A binder at this site has to cover exposed nonpolar side chains and satisfy open backbone groups while sitting among many acidic residues. The site spans strands, helices and loops of a NIPSNAP family containing protein from Halobacteria.

Target sequence: MTEVTLARARIEDGKTDRLRSWFTELHEREPEVRETLQHEGVYTETAFILSSDDTAYLYVYMEAEDLEKADEAGDKEKHVIDEEHHEMLRDTLTGDWETLETIGHFTNPSLR

The starting design was a helical minibinder of 70 residues: GLEELRRRYRELAAYAREQQREFARRAEAAKGAGDKELTDATSDENIRVMRKLFRRLARIAREIREVLAQ

The predicted pose of the binder on its target:
Amino acid sequence: MTEVTLARARIEDGKTDRLRSWFTELHEREPEVRETLQHEGVYTETAFILSSDDTAYLYVYMEAEDLEKADEAGDKEKHVIDEEHHEMLRDTLTGDWETLETIGHFTNPSLR
Amino acid sequence: GLEELRRRYRELAAYAREQQREFARRAEAAKGAGDKELTDATSDENIRVMRKLFRRLARIAREIREVLAQ
Repeated sequence: MTEVTLARARIEDGKTDRLRSWFTELHEREPEVRETLQHEGVYTETAFILSSDDTAYLYVYMEAEDLEKADEAGDKEKHVIDEEHHEMLRDTLTGDWETLETIGHFTNPSLR
Repeated sequence: GLEELRRRYRELAAYAREQQREFARRAEAAKGAGDKELTDATSDENIRVMRKLFRRLARIAREIREVLAQ
């Protein structure tokens, strides 16, 4: 059974489009992204933006066999793209990090 | 059992919320002081600490799902 997390952080006013542009660049650099996911043993990482009134949030879903091992692997072998990603998050997010409680996770192996 | 796992989840989640409030206070103080080095260091620490806490919560949530699936 895999480990999953959904976490969110508040986006600094006026920085949502910068964050969108960064994820567009990540899609253009997908081989680099895939290499980091393979190194960390992460099955999936998905990002969402929710904008409501004058507040915007970045939501990040991650799925891995062992998220602590994924964290340790990333710490030991830093890829340039991971450093750029960390800096982007530092520059676009105000903080207010929260995680959502996982109350169910179901998969269908026959469709993958 | 399940009650213990849910208690551990609640306690760790409460600790994580308190840590996030502390980081918010430190970030505001560093920004108000105009100390860029401290502001950047605080943001980096905030990200690292929250990641570890959230991953521990994810571990407990998986354990709960495993018990519920039995």

All structures and binding outcomes here are predictions, with no experimental measurements behind them. Each variant was made from, and compared with, the best design up to that point, called the baseline.

## Variant 1: R55->F

On the binder's second helix, R55 formed a salt bridge with target D71 and a hydrogen bond to the backbone of target L67. Predicted binding after R55->F was far better than that of the starting design, and the mutation was carried forward. The ring stayed against both residues and also reached target T5 and M62, while binder I47 gained contact with target L89 and R90. Covering this largely nonpolar patch was probably worth more than the arginine's polar bonds.

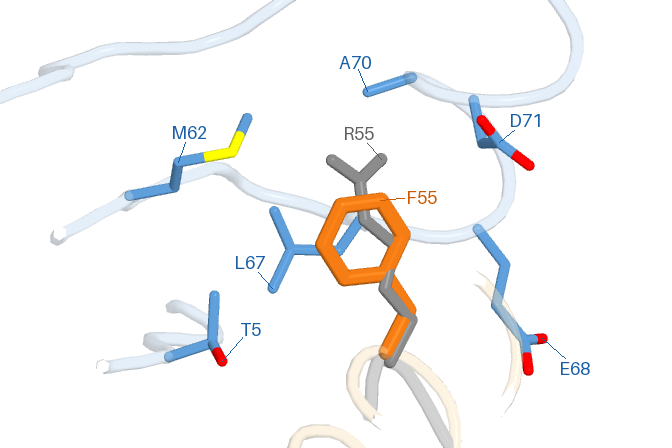
R55->F beside target T5, M62, L67 and D71, with the old side chain in gray, the new one in orange and target residues in blue. Throughout, dashed lines are the polar contacts of just the one model drawn; the text counts only contacts that most of the models share.

## Variant 2: F54->K

Binder F54 lay across target A7, W97, E98 and T99. With F54->K, modelled binding came out far weaker than for the baseline, which was retained. The variant could not be placed reliably on the target, so its contacts are unknown. A flexible, charged chain was presumably a poor substitute for a ring covering these strands.

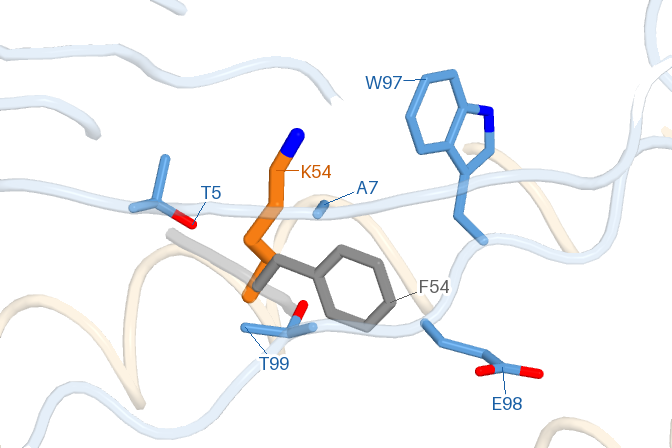
F54->K with target A7, W97, E98 and T99.

## Variant 3: Q20->F + F54->A + R59->Q

The binder was changed at Q20, which touched target D96 and bonded to the W97 backbone; at F54, on the strands; and at R59, which paired with target E3, D66 and E68. A large predicted impairment followed, and the baseline stood. F20 met target W97 and T99 without the hydrogen bond, A54 touched only target T5, and Q59 rested against target E3 with no salt bridges. Any of these losses could have contributed.

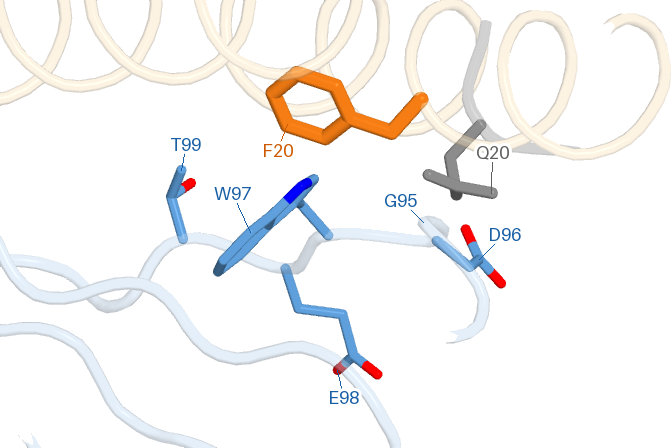
Q20->F with target D96, W97 and T99.

## Variant 4: S43->K

Binder S43 sat against target R90. Computed binding after S43->K was better than that of the baseline, and the lysine was kept. It preserved that contact and added hydrogen bonds to the backbone of target R90 and L93. The longer side chain likely brought a donor to carbonyls beyond serine's reach.

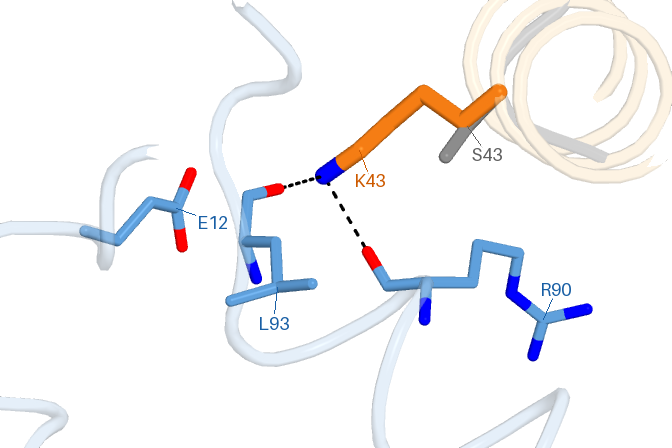
S43->K with target E12, R90 and L93.

## Variant 5: N46->D + I47->E + A69->E

Binder I47 nestled among target H86, L89, R90 and W97, whereas N46 only grazed target G95 and W97, and A69 grazed target M1. With all three made acidic, predicted binding came out far weaker, and none of the mutations was kept. E47 traded its packing for a hydrogen bond to target H86, D46 lay near target D96, and E69 met target M1. Burying a carboxylate or adding negative charge near an acidic surface may have been costly, but no single mutation can be blamed.

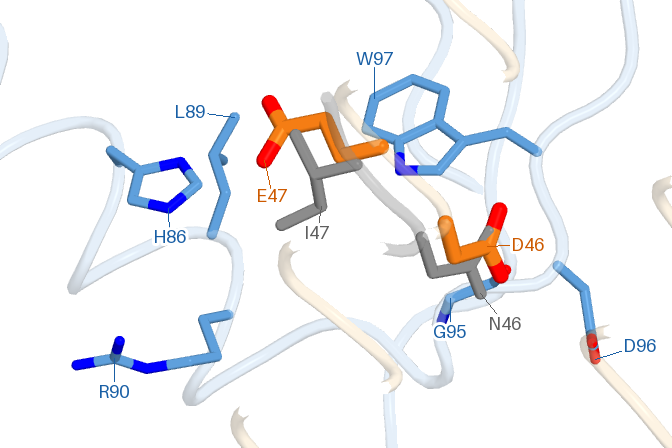
I47->E + N46->D with target H86, L89, R90, D96 and W97.

## Variant 6: Q20->W

Q20->W replaced the first-helix glutamine that touched target D96 and bonded to the W97 backbone. The result was a large impairment in modelled binding, leaving the baseline in place. The indole lay along target W97, E98 and T99, but the hydrogen bond was gone, as was binder I47's contact with target W97. This stretch of strand seems to suit a polar partner better than a rigid aromatic one.

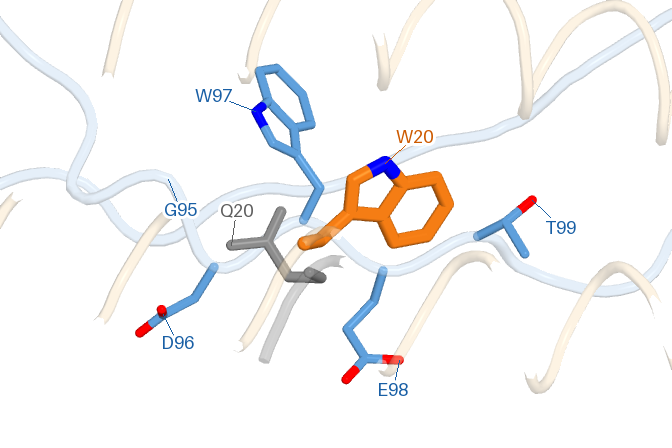
Q20->W with target D96, W97, E98 and T99.

## Variant 7: A27->I

A27, on the binder's first helix, had no stable contact with the target. Expected binding after A27->I was on par with that of the baseline, so it was not adopted. The isoleucine only brushed target T94 and G95, perhaps too lightly to matter. Salt bridges from binder K31 and K43 to target E12 appeared without evident benefit.

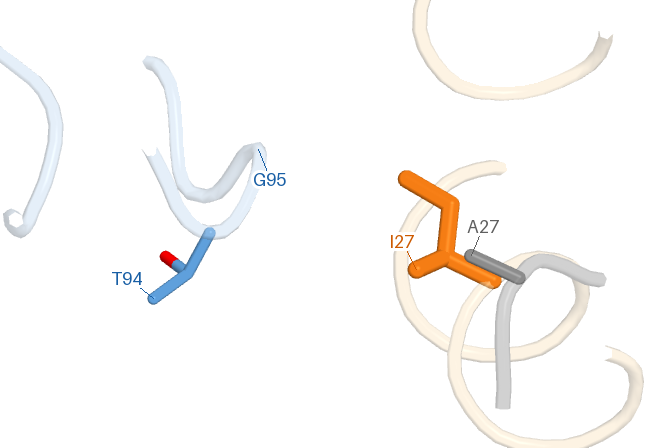
A27->I with target T94 and G95.

## Variant 8: Q20->N + A24->V + A27->I

Of these first-helix residues, only Q20 had steadily engaged the target, at D96 and W97. With the three mutations, predicted binding came out stronger, and this variant became the baseline. N20 kept the bond to the target W97 backbone and added one to target D96, which V24 now also touched. Binder N46 bonded to the backbone of target G95. Since A27->I alone had been neutral, a closer fit around target D96 is a plausible reason, though the contributions were not separated.

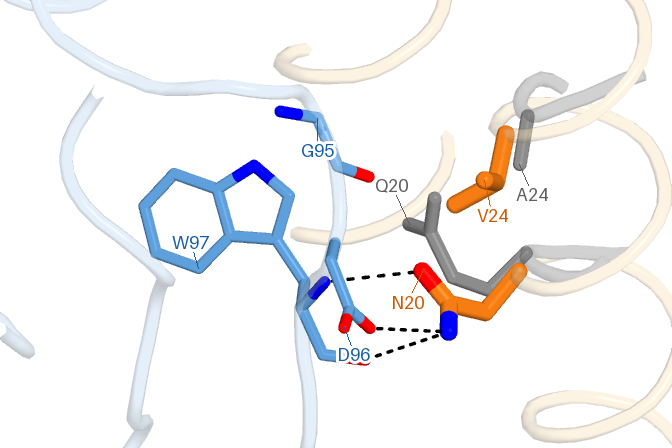
Q20->N + A24->V with target G95, D96 and W97.

## Variant 9: G1->S

G1->S changed the binder's N-terminal residue, which had no lasting target contact. No net effect on computed binding followed, and glycine stayed. The serine was likewise clear of the interface, which probably explains the result.

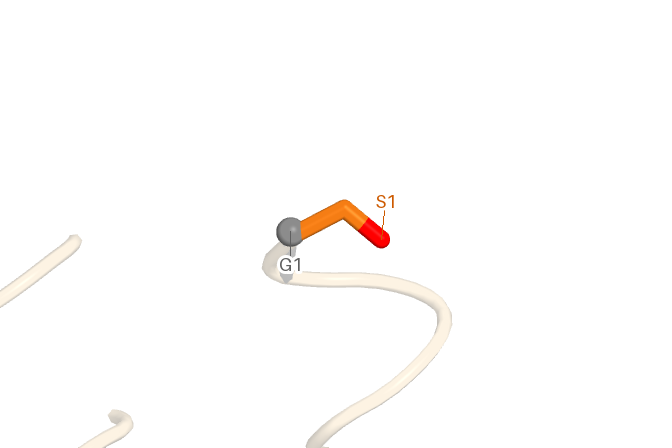
G1->S, with no target residue near enough to draw.

## Variant 10: I47->Q

Binder I47 now rested against target H86, L89 and R90. Predicted binding after I47->Q matched that of the baseline, which was retained. Glutamine kept contact with target R90 and bonded to its backbone, while binder N20 shifted from target D96 toward G95. New hydrogen bonds may have offset the lost packing, so the position did not appear to require a hydrophobic residue.

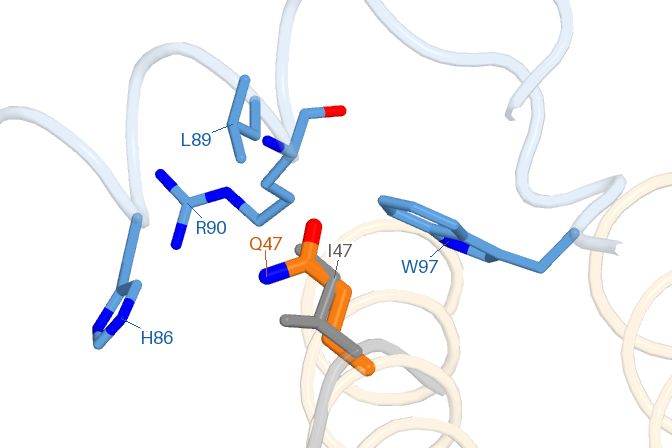
I47->Q with target H86, L89, R90 and W97.

## Variant 11: A58->Y

Binder A58 made only glancing contact with target E3, V4, T5 and L67. With A58->Y, modelled binding came out far weaker, and alanine was kept. Tyrosine pressed against target E3 and V4 and bonded to the T2 backbone, but binder N20 lost its bond to target D96 and binder I47 left target L89. The ring may have been too large for the gap, disturbing how the helices sat.

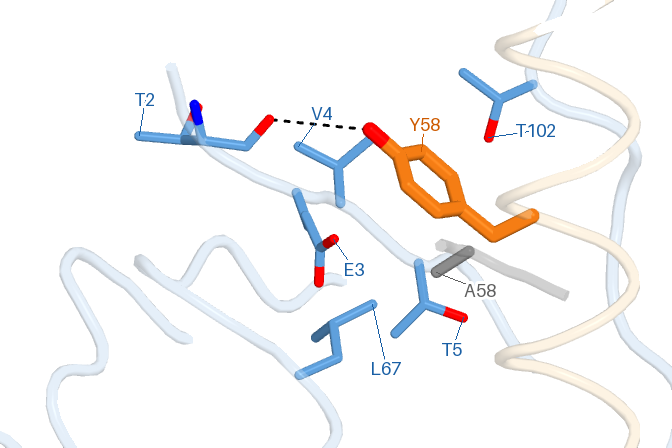
A58->Y with target T2, E3, V4, T5 and L67.

## Variant 12: R51->G

R51->G removed a binder side chain that by now only skimmed target M62 and D71. There was no net effect on predicted binding, and the baseline stood. Glycine made no steady contact, suggesting that the arginine had been contributing little.

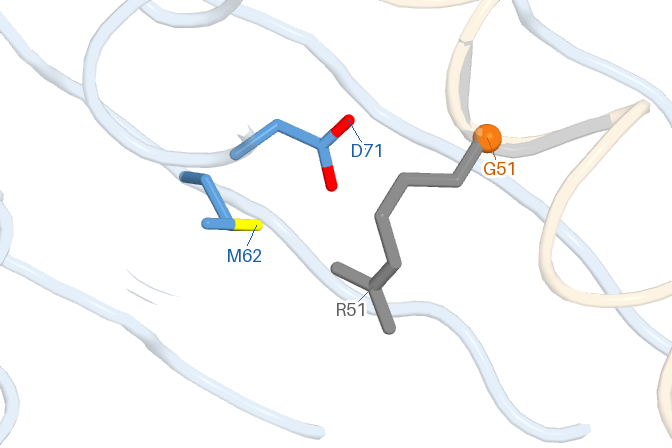
R51->G with target M62 and D71.

## Variant 13: K31->L + D40->T + D44->P

Binder K31 paired with target E12, D40 touched target R90 near the like-charged D91, and D44 bonded to target H86 and R90. Computed binding after these mutations was far worse than that of the baseline, and they were dropped. No dependable bound arrangement emerged, so contacts cannot explain the loss. Proline may have disrupted the second helix, but it was not tested alone.

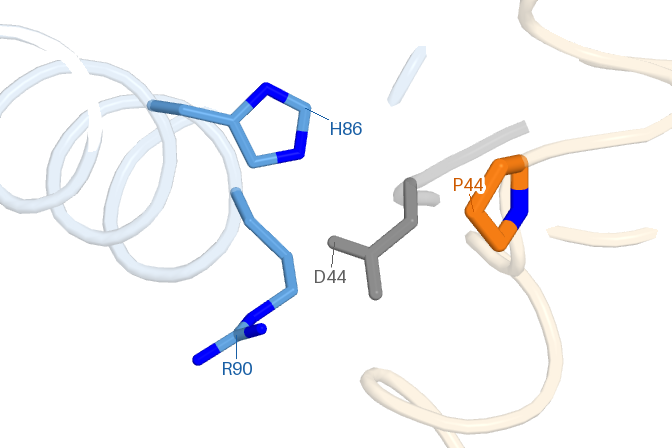
D44->P with target H86 and R90, the variant superimposed on the baseline's pose.

## Variant 14: D44->S

Binder D44 had a hydrogen bond to target H86 and a salt bridge with target R90. With D44->S, expected binding came out about equal to that of the baseline, which remained. Serine still bonded to target H86 and sat against it, so the salt bridge seemed dispensable.

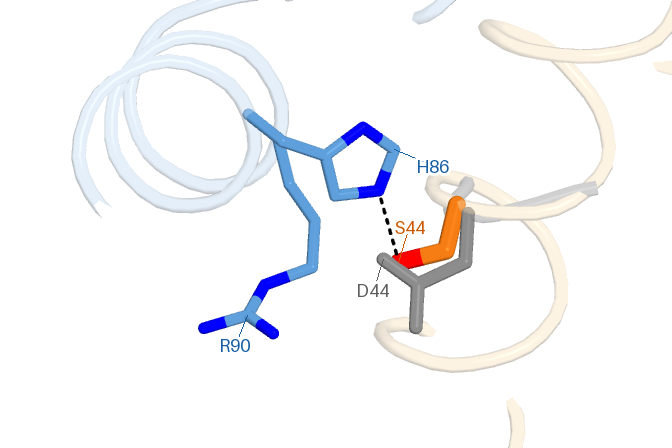
D44->S with target H86 and R90.

## Variant 15: R62->K

R62->K altered a binder residue that lay along target M1, T2 and E3 and formed a salt bridge with the last. No net change in predicted binding followed, and arginine stayed. Lysine covered the same residues without the salt bridge, which was perhaps too exposed to solvent to add much.

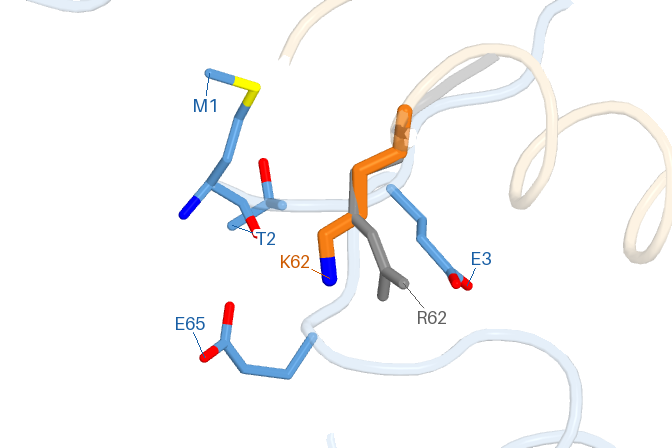
R62->K with target M1, T2 and E3.

## Variant 16: E11->R + N20->R + N46->A

Binder E11 had no steady target contact, N20 bonded to target D96 and W97, and N46 to target G95 and W97. Modelled binding after the three mutations was on par with that of the baseline, and none was adopted. R11 remained unengaged and A46 lost the hydrogen bonds, while R20 formed salt bridges with target D96 and E98 and bonded to the D96 backbone. Gains and losses may have cancelled.

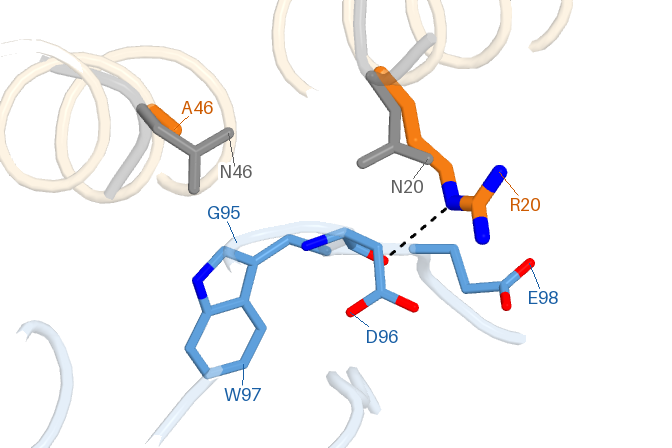
N20->R + N46->A with target G95, D96, W97 and E98.

## What the predictions favor

The best design was variant 8, carrying Q20->N + A24->V + A27->I + S43->K + R55->F. It was predicted to bind far better than the start, with a confidently modelled interface.

Final sequence: GLEELRRRYRELAAYAREQNREFVRRIEAAKGAGDKELTDATKDENIRVMRKLFFRLARIAREIREVLAQ

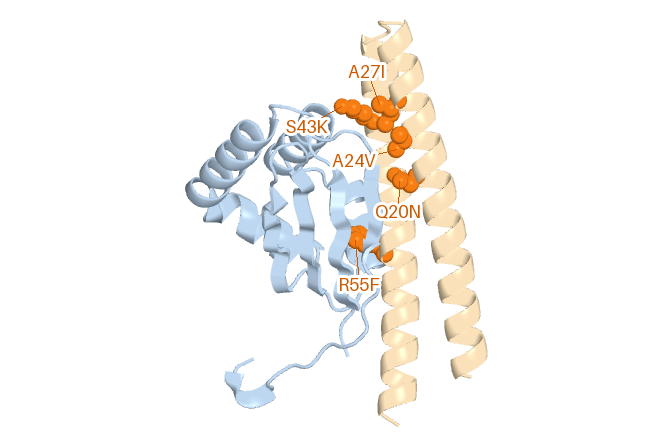
The final complex, with the target in pale blue, the binder in pale orange and side chains that differ from the start as orange spheres.

The predictions favor an aromatic center, with binder F54 on target A7 and W97 to T99, and binder F55 on target T5, M62 and L67. Around it they favor hydrogen bonds to the target's backbone, from lysine at binder position 43 and a polar residue at 20, best seen as asparagine alongside V24 and I27. Binder K52, R56 and R59 complemented the target's acidic residues, though their individual worth was not tested.

Binder positions 44, 47, 51 and 62 tolerated serine, glutamine, glycine and lysine, respectively. The predictions argue against replacing the ring at 54 or placing bulky aromatics at 20 or 58. Less certainly, because those mutations came in groups, they also disfavor acids at 46 and 47 and proline within the second helix.